User: The target is a Knr4/Smi1-like domain-containing protein from Bacillus: MTEEEFRAAEKSLRASFPKAYKRLLHKKNPAEIGEWIFFPIREQGRLQKTWDDVIRQNSVCREESMPDDMIVIADNGTGDKLCLKKADGVMEETVYLWDHETAGVELYAAAIGELIENEKE

The starting antibody Fv is: VH: EVQLVESGGGLVQPGGSLRLSCAASGFTFSNYDMNWVRQAPGKGLEWVGEIMNKDYSYTTHYAESVKGRFTISRDDSKNSLYLQMNSLKTEDTAVYYCAREDMGFRGRRLLNVGFDPWGQGTTVTVSS VL: DIVMTQTPLSLSVTPGQPASISCKSSQSLLDYYGRNRLNWVLQKPGQSPQRLIYEASYRFSGVPDRFSGSGSGTDFTLKISRVEAEDVGVYYCMQVYDGYTFGQGTKLEIK

The predicted pose of the binder on its target:
């Protein structure tokens, strides 16, 4: 995928991704960390393979109870989501867990790099 | 009731142009990607192209057989989808359907579940 | 492009008898979640196409349970356990893995 494809997602979400997120999705799109599957960045050359992209997951398919400042970036198949907090046009590095049963949000990892290290163990 | 209604079909000569319309009702049109699918007489279904919703800046994609000749557009304020067909060929003769790309879930994961609804179709005949 | 090949292209069935339609894709339709990105669509005479099955085997709401889909990867099958008169039409398999491609269609007729 290209930087232009990342910028298209950032434009739609009205926030820039952390560098760690961009590195993750450049390596593999969609990406996996443990049981977490990250929604893909839509690629012009792989439209249906990247159909369930991060834009769609945060627009028409967004959970009604999801806090307005959270950008959903991954799921694990249970209904739970990983999110980044959006502030002033930037997605912050802290990774939050949104619990589908309680709609509660809690800190999950300080950054994607920590999430990667945790799942290697 | 979710509905799609095509119009604008007719008889046209090779090399000519025609513009099809699709009127949508019963759903929030601006939230959905829209598609054109055609069916030549006595033949199977062929995807023509798509136009994405506003979250994707209305990006379009086309089948190779129509690329450069057909243009898909939409006007969300009018709940309308359009197909501009230029440089028409006899092999473009078909019934043209508009179709809404629908989404669903299996378990908690989102997926593309194909097209629903389809319009009733409008006939384009390209002949000398 | 993914090529979808259906067999047979035409099928004539006595009411109450089973029918089976094969669909083969030129490449695997399994996505990274292990889901088969293959749908079945029915076009009844004089009607627009309608959805029948998604992910190879899951019926859409309102589709009778005599319709069943199976298969994985490249080989898929639609079965009708007991064909009824209302089942006449053309059946298409449709890949939704990379773009959209339909099979040639299988015309189901009643003897």
């Amino acid at each position: 995928m290209t930087e232009e494809e990342f910028r298209a997602a950032e434009k739609s979400l009205r926030a820039s991704f952390p560098k760690a997120y961009k590195r993750l999705l450049h390596k593999k799109n969609p990406a996996e960390i443990g049981e977490w599957i990250f929604f893909p960045i839509r690629e012009q050359g792989r439209l249906q393979k990247t159909w369930d992209d991060v834009i769609r997951q945060n627009s028409v398919c967004r959970e009604e109870s999801m806090p307005d400042d959270m950008i959903v970036i991954a799921d694990n198949g249970t209904g739970d989501k990983l999110c980044l907090k959006k502030a002033d046009g930037v997605m912050e590095e802290t990774v939050y867990l949104w619990d589908h049963e309680t709609a509660g949000v809690e800190l999950y990892a300080a950054a994607i790099g920590e999430l990667i290290e945790n799942e290697k163990e | 009731e979710v509905q799609l209604v095509e119009s604008g079909g007719g008889l046209v000569q090779p090399g000519g142009s025609l513009r099809l319309s699709c009127a949508a009702s019963g759903f929030t049109f601006s939230n959905y990607d829209m598609n054109w699918v055609r069916q030549a007489p006595g033949k199977g279904l062929e995807w023509v192209g798509e136009i994405m919703n506003k979250d994707y800046s209305y990006t379009t994609h086309y089948a190779e057989s129509v690329k450069g000749r057909f243009t898909i557009s939409r006007d969300d304020s009018k709940n309308s989808l359009y197909l501009q067909m230029n440089s028409l060929k006899t092999e473009d003769t078909a019934v043209y359907y508009c179709a809404r790309e629908d989404m669903g879930f299996r378990g908690r994961r989102l997926l593309n579940v194909g097209f629903d609804p389809w319009g009733q179709g409008t006939t384009v005949t390209v002949s000398s | 492009d993914i090529v979808m090949t259906q067999t047979p292209l035409s099928l004539s069935v006595t009411p109450g008898q089973p029918a089976s339609i094969s669909c083969k894709s030129s490449q695997s339709l399994l996505d990274y979640y292990g889901r088969n990105r293959l749908n079945w669509v029915l076009q009844k005479p004089g009607q627009s196409p309608q959805r029948l099955i998604y992910e190879a085997s899951y019926r859409f709401s309102g589709v009778p349970d005599r319709f069943s889909g199976s298969g994985s990867g490249t080989d898929f099958t639609l079965k009708i356990s007991r064909v009824e008169a209302e089942d006449v039409g053309v059946y298409y398999c449709m890949q939704v893995y990379d773009g959209y491609t339909f099979g040639q269609g299988t015309k189901l007729e009643i003897k």

Where do they meet?

Expert: The heavy chain (HC) covers target R42, W51, the helical residue R56 and the G77–G79 loop, while the light chain (LC) reaches target P30, I37, Q48 and K49. Antibody residues carry HC or LC here, and numbering is sequential along each chain. All structures and outcomes come from computation, with no measured affinities behind them.

User: What does HC N31D do in CDR-H1?

Expert: It is predicted to diminish binding. HC N31 rests against target V60, and a charge may be unwelcome beside that nonpolar side chain, but the variant has no reliable structure to confirm this.

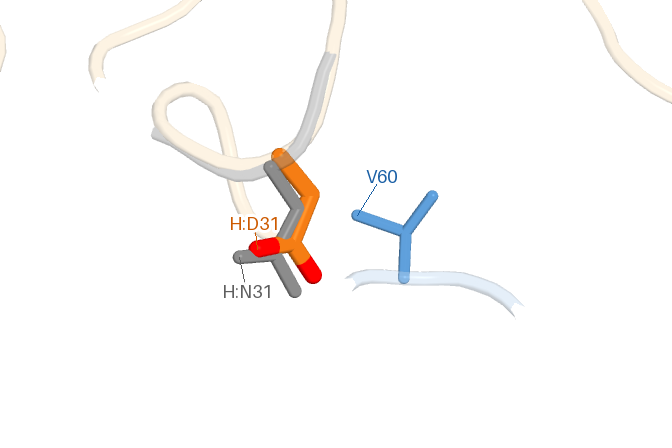
HC N31D near target V60, with the old side chain gray, the new one orange and target residues blue. In every panel, a dashed line is a polar contact in that particular model; the discussion ignores those that don't recur across predictions.

User: And HC R108N, in CDR-H3?

Expert: Predicted binding is improved, making this variant the incumbent, the design that further substitutions build on. Arginine lies against target G77, T78, G79 and H100, hydrogen-bonding to the T78 backbone. Asparagine gives up H100 but bonds to the backbones of both G77 and T78. This loop may prefer a neutral neighbor.

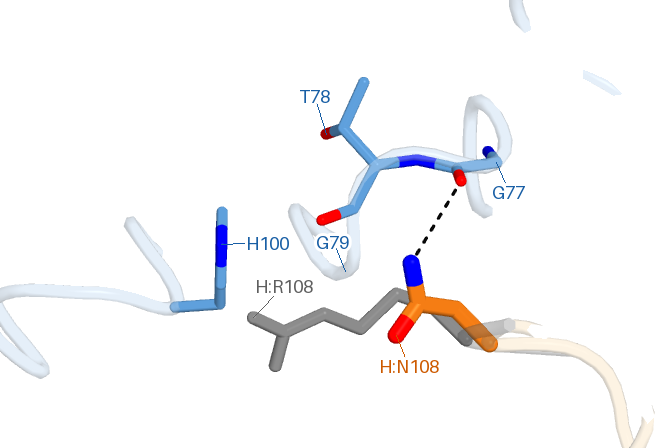
HC R108N with target G77, T78, G79 and H100.

User: How does HC D33S fare in CDR-H1?

Expert: It is predicted to bind far worse. HC D33 forms a salt bridge with target R56. The variant cannot be placed confidently, but serine is plausibly too short to partner that arginine, besides lacking the charge.

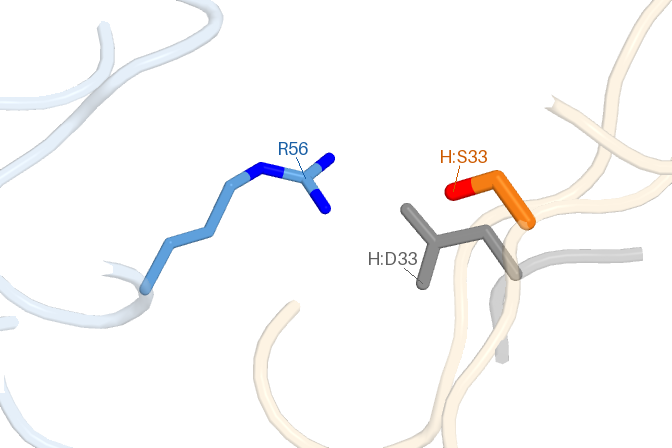
HC D33S with target R56.

User: What about HC R109Y, in CDR-H3?

Expert: The predicted effect is negative. A salt bridge to target D75 gives way to packing on G77, and HC D55 loses its hydrogen bond to target S59. A new salt bridge between LC R35 and target D52 apparently fails to compensate.

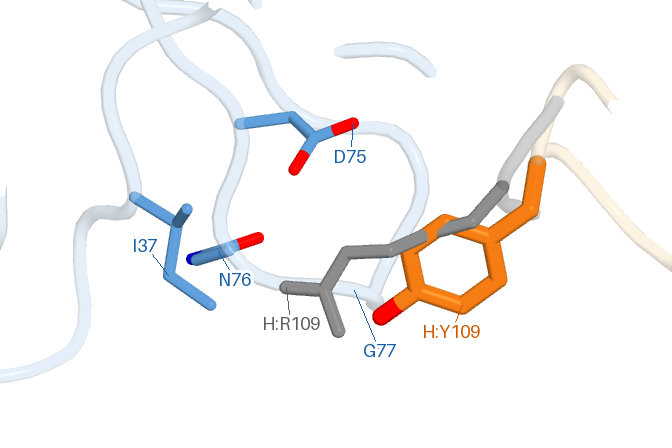
HC R109Y with target I37, D75, N76 and G77.

User: What happens with LC Y32S, in CDR-L1?

Expert: Predicted binding is sharply reduced. The tyrosine spans target P30, E32 and I37 and hydrogen-bonds to E32. Serine probably cannot cover that surface, although its own contacts remain uncertain.

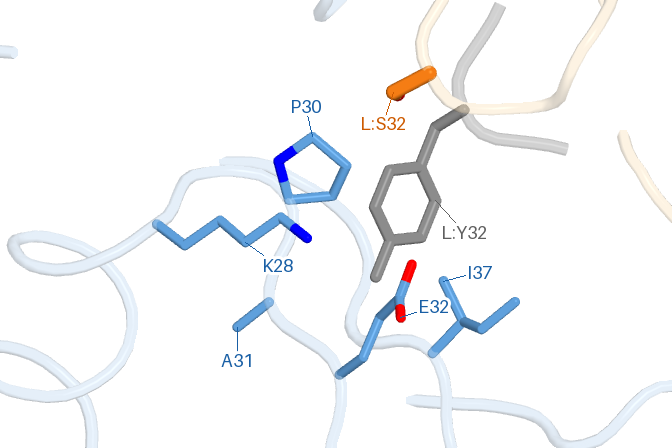
LC Y32S with target P30, E32 and I37.

User: And HC D33W/LC G99T together?

Expert: The pair is predicted to be very damaging. Tryptophan removes the charge that pairs with target R56, while threonine adds a side chain in CDR-L3 where glycine grazes target Q48. Crowding is possible at either site, but there is no dependable structure, and neither substitution can be blamed alone.

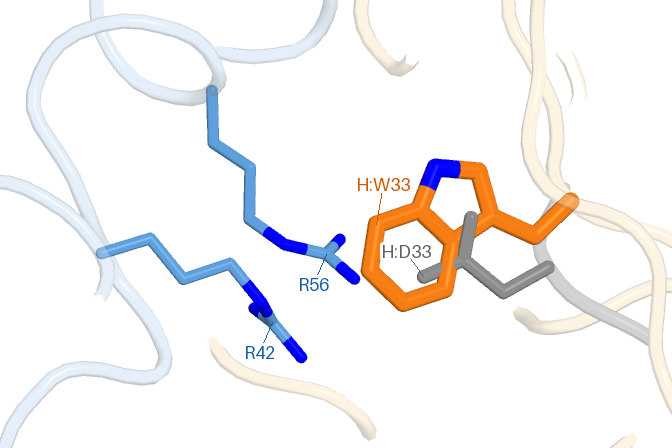
HC D33W with target R42 and R56.

User: What does LC G99K do by itself?

Expert: It is predicted to diminish binding greatly. Glycine's marginal contact with target Q48 does not explain this, and the variant's arrangement is unresolved. The loop may need glycine's small size or backbone freedom.

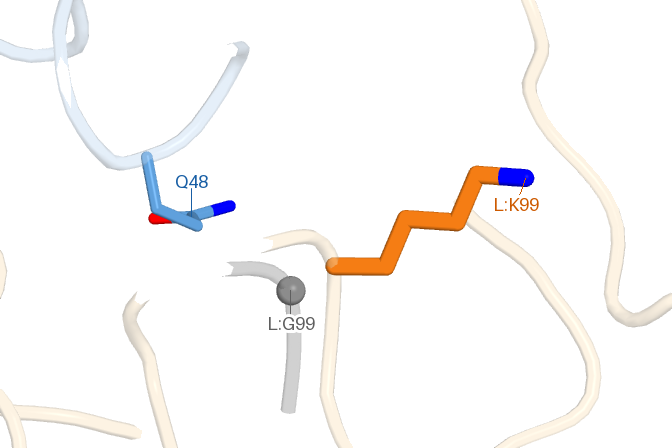
LC G99K with target Q48.

User: How about HC D55Y, in CDR-H2?

Expert: It is predicted to boost binding greatly and joins HC N108 in the incumbent. The backbone hydrogen bond to target S12 stays, while a hydrogen bond to S59 is exchanged for packing on S59 and V60. The ring likely covers this partly nonpolar patch better than a carboxylate. HC R109 also gains packing against target D75.

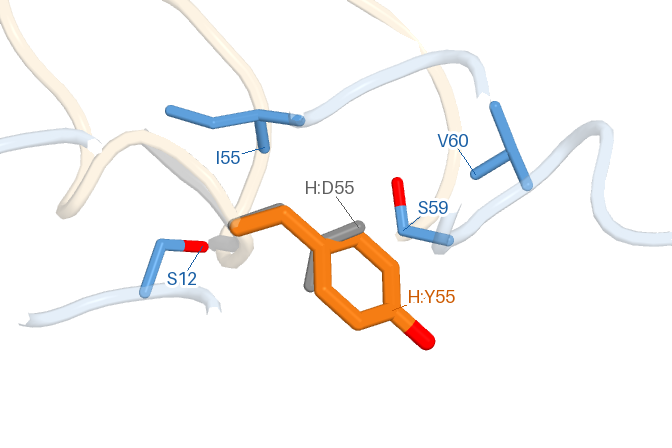
HC D55Y with target S12, I55, S59 and V60.

User: What comes of HC N108F/LC V96L?

Expert: This variant is predicted to bind better, and both substitutions carry forward. Phenylalanine gives up the hydrogen bond to the target G77 backbone but lies across G77, T78, G79 and H100. In CDR-L3, leucine only brushes target Q48, as valine does. Their contributions cannot be separated.

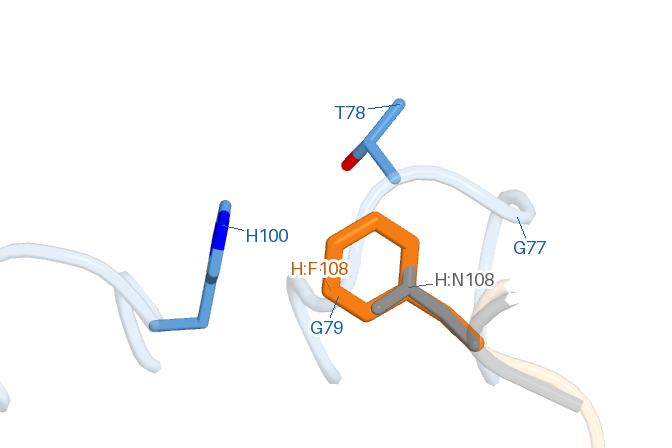
HC N108F with target G77, T78, G79 and H100.

User: And HC M52L/HC F108R?

Expert: Predicted binding is reduced. In CDR-H2, methionine packs against target R42, which the shorter, branched leucine hardly reaches. Arginine keeps contact with target G77–G79 but loses H100 and returns a charge to that spot. Either change could be responsible.

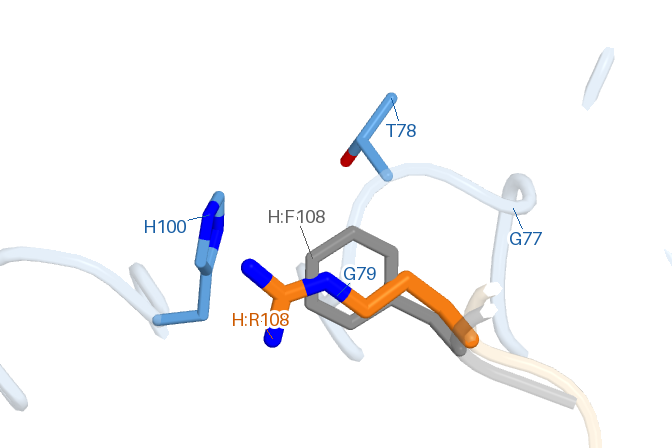
HC F108R with target G77, T78, G79 and H100.

User: What does LC Y100W do in CDR-L3?

Expert: It is predicted to be tolerated, without displacing the incumbent. Tryptophan keeps tyrosine's packing on target Q48 but drops the hydrogen bond, suggesting that bond is dispensable. HC E101 also stops packing against target W51.

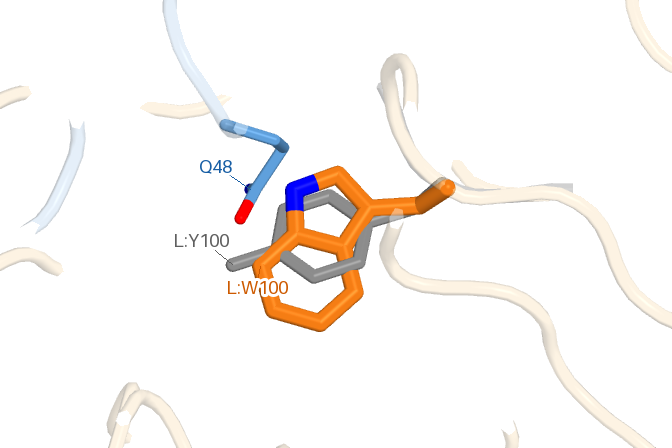
LC Y100W with target Q48.

User: And LC D98N, in the same loop?

Expert: Predicted binding is essentially unchanged, so the incumbent stays. Aspartate skims target Q48 and K49, whereas asparagine hydrogen-bonds to the G45 and L47 backbones. Target Q48 gains contacts with LC D31 and LC Y32 but loses its bond to HC N112. HC H61 shifts its packing from target L47 to Q44, and HC E101 loses packing on target W51. Gains and losses seem to cancel.

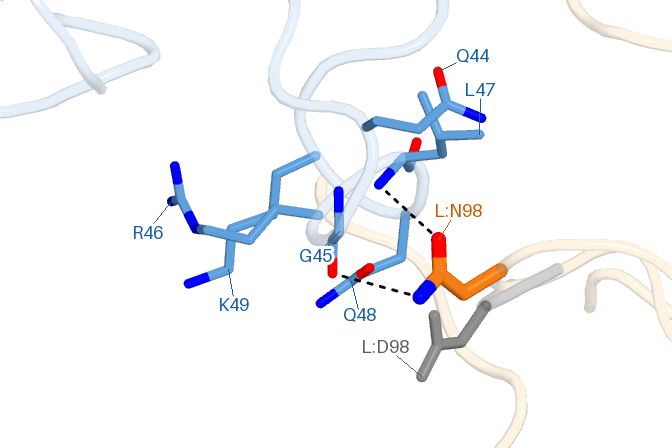
LC D98N with target Q44 through K49.

User: How does HC F108S compare?

Expert: The predicted effect is about neutral, and phenylalanine is retained. Serine replaces the ring's broad packing with a hydrogen bond to the target G77 backbone. The loop apparently accepts either form of contact, so a ring seems optional.

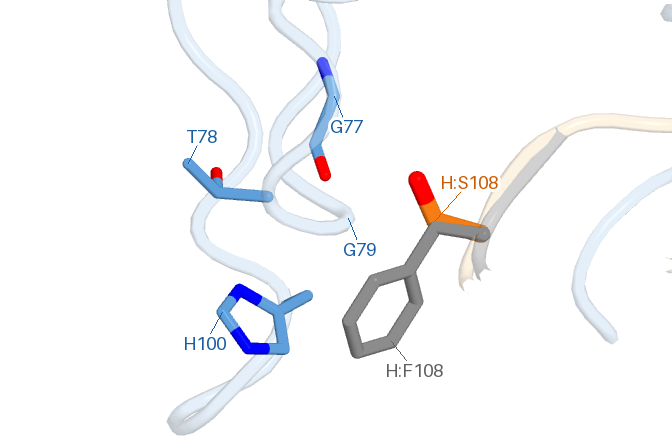
HC F108S with target G77, T78, G79 and H100.

User: What about HC N53Q, in CDR-H2?

Expert: It is predicted to bind worse. Asparagine just reaches target R56, and the longer glutamine adds equally faint contacts with S59 and V60. These contacts do not explain the decline.

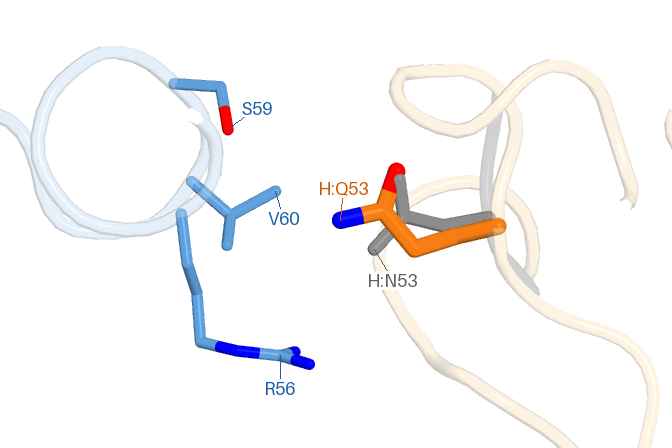
HC N53Q with target R56, S59 and V60.

User: What happens with HC D33N?

Expert: Predicted binding is roughly unchanged, leaving the incumbent in place. Asparagine loses the salt bridge and scarcely contacts target R56, but HC E101 forms a bridge to that arginine instead. HC Y56 loses packing on target R56, while HC M103 gains it on target C61. Asparagine's aspartate-like shape, together with the replacement bridge, may explain the contrast with serine, though that substitution sits in an earlier incumbent.

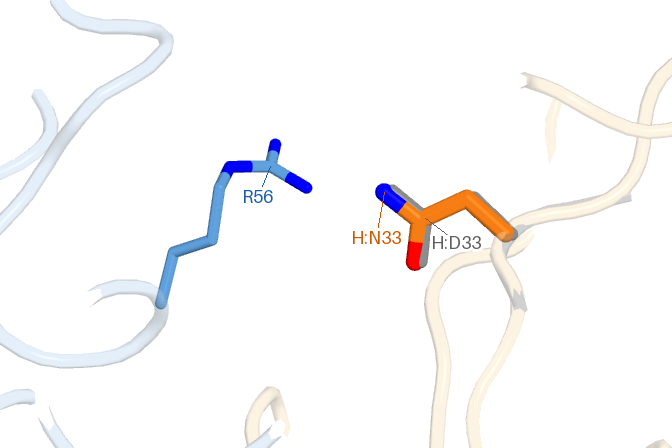
HC D33N with target R56.

User: And HC Y55H/HC Y56V, in CDR-H2?

Expert: The predicted effect is strongly negative. Histidine keeps target S59 but loses V60 and the bond to S12. Valine still meets target R42, I55 and R56, but loses packing on D53 and hydrogen bonds to D53 and the R56 backbone. Elsewhere, HC M52 gains packing on target L47 and HC E101 loses it on target W51. The smaller side chains probably leave this surface poorly covered, though their separate costs are unknown.

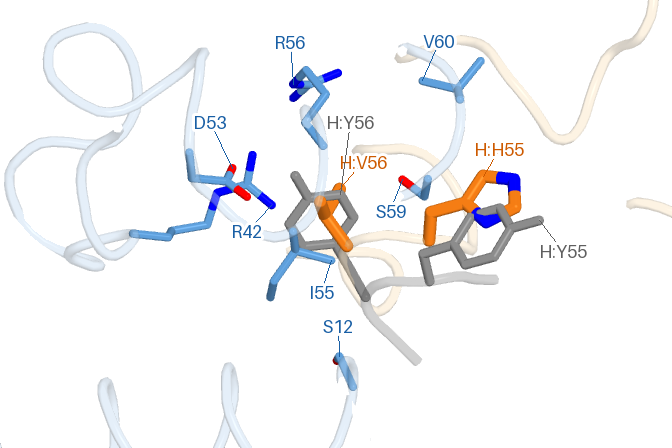
HC Y55H/HC Y56V with target S12, R42, D53, I55, R56, S59 and V60.

User: What does HC L111V do in CDR-H3?

Expert: It is predicted to bind about equally well and is not carried forward. Both side chains make only glancing contact with target W51, consistent with a peripheral position.

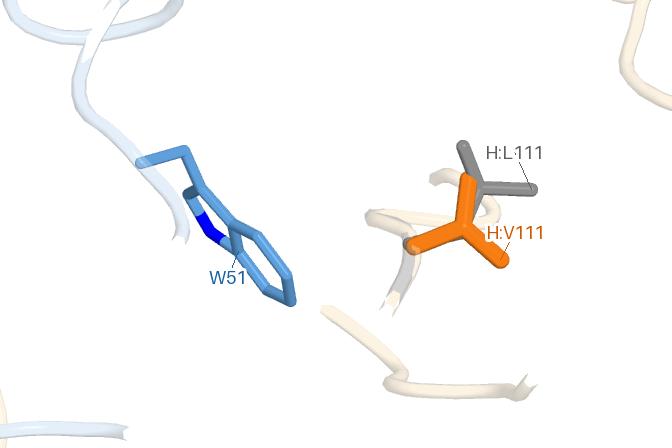
HC L111V with target W51.

User: Which design ranks highest overall?

Expert: The incumbent, carrying HC D55Y/HC R108F/LC V96L, has a confidently modelled interface and is predicted to bind far better than the start. Its sequence is: VH: EVQLVESGGGLVQPGGSLRLSCAASGFTFSNYDMNWVRQAPGKGLEWVGEIMNKYYSYTTHYAESVKGRFTISRDDSKNSLYLQMNSLKTEDTAVYYCAREDMGFRGFRLLNVGFDPWGQGTTVTVSS VL: DIVMTQTPLSLSVTPGQPASISCKSSQSLLDYYGRNRLNWVLQKPGQSPQRLIYEASYRFSGVPDRFSGSGSGTDFTLKISRVEAEDVGVYYCMQLYDGYTFGQGTKLEIK

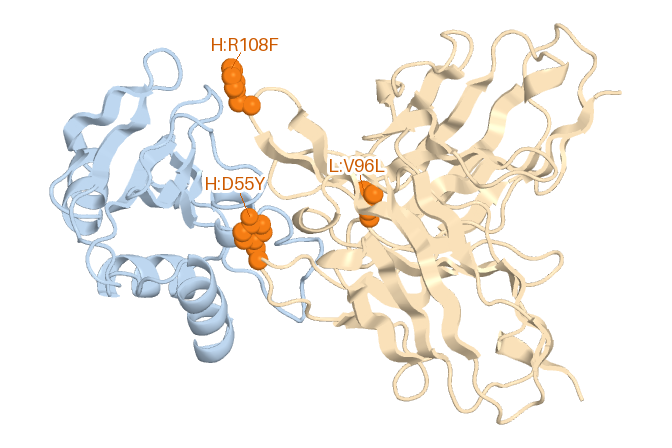
The whole final complex, with the target pale blue, the binder pale orange and side chains that differ from the start as orange spheres.

User: What does this target want from a binder?

Expert: The predictions favor tyrosines at HC 55 and HC 56, around the target's R56 helix and V60, and at LC 32, against target P30, E32 and I37. They also favor complementary charges: HC R109 for target D75, and an acidic partner for target R56, whether HC D33 or HC E101. Beside target G77–G79, HC 108 suits a neutral residue that either packs or hydrogen-bonds, and LC 100 accepts tyrosine or tryptophan against target Q48. HC M103 and HC L110 cover target W51, and HC E50 pairs with target R42, though no variant tests them.

The predictions argue against serine at HC 33 or LC 32, aspartate at HC 31, glutamine at HC 53 and arginine at HC 108. They also favor keeping LC G99, a reminder that a residue with little direct contact can still matter.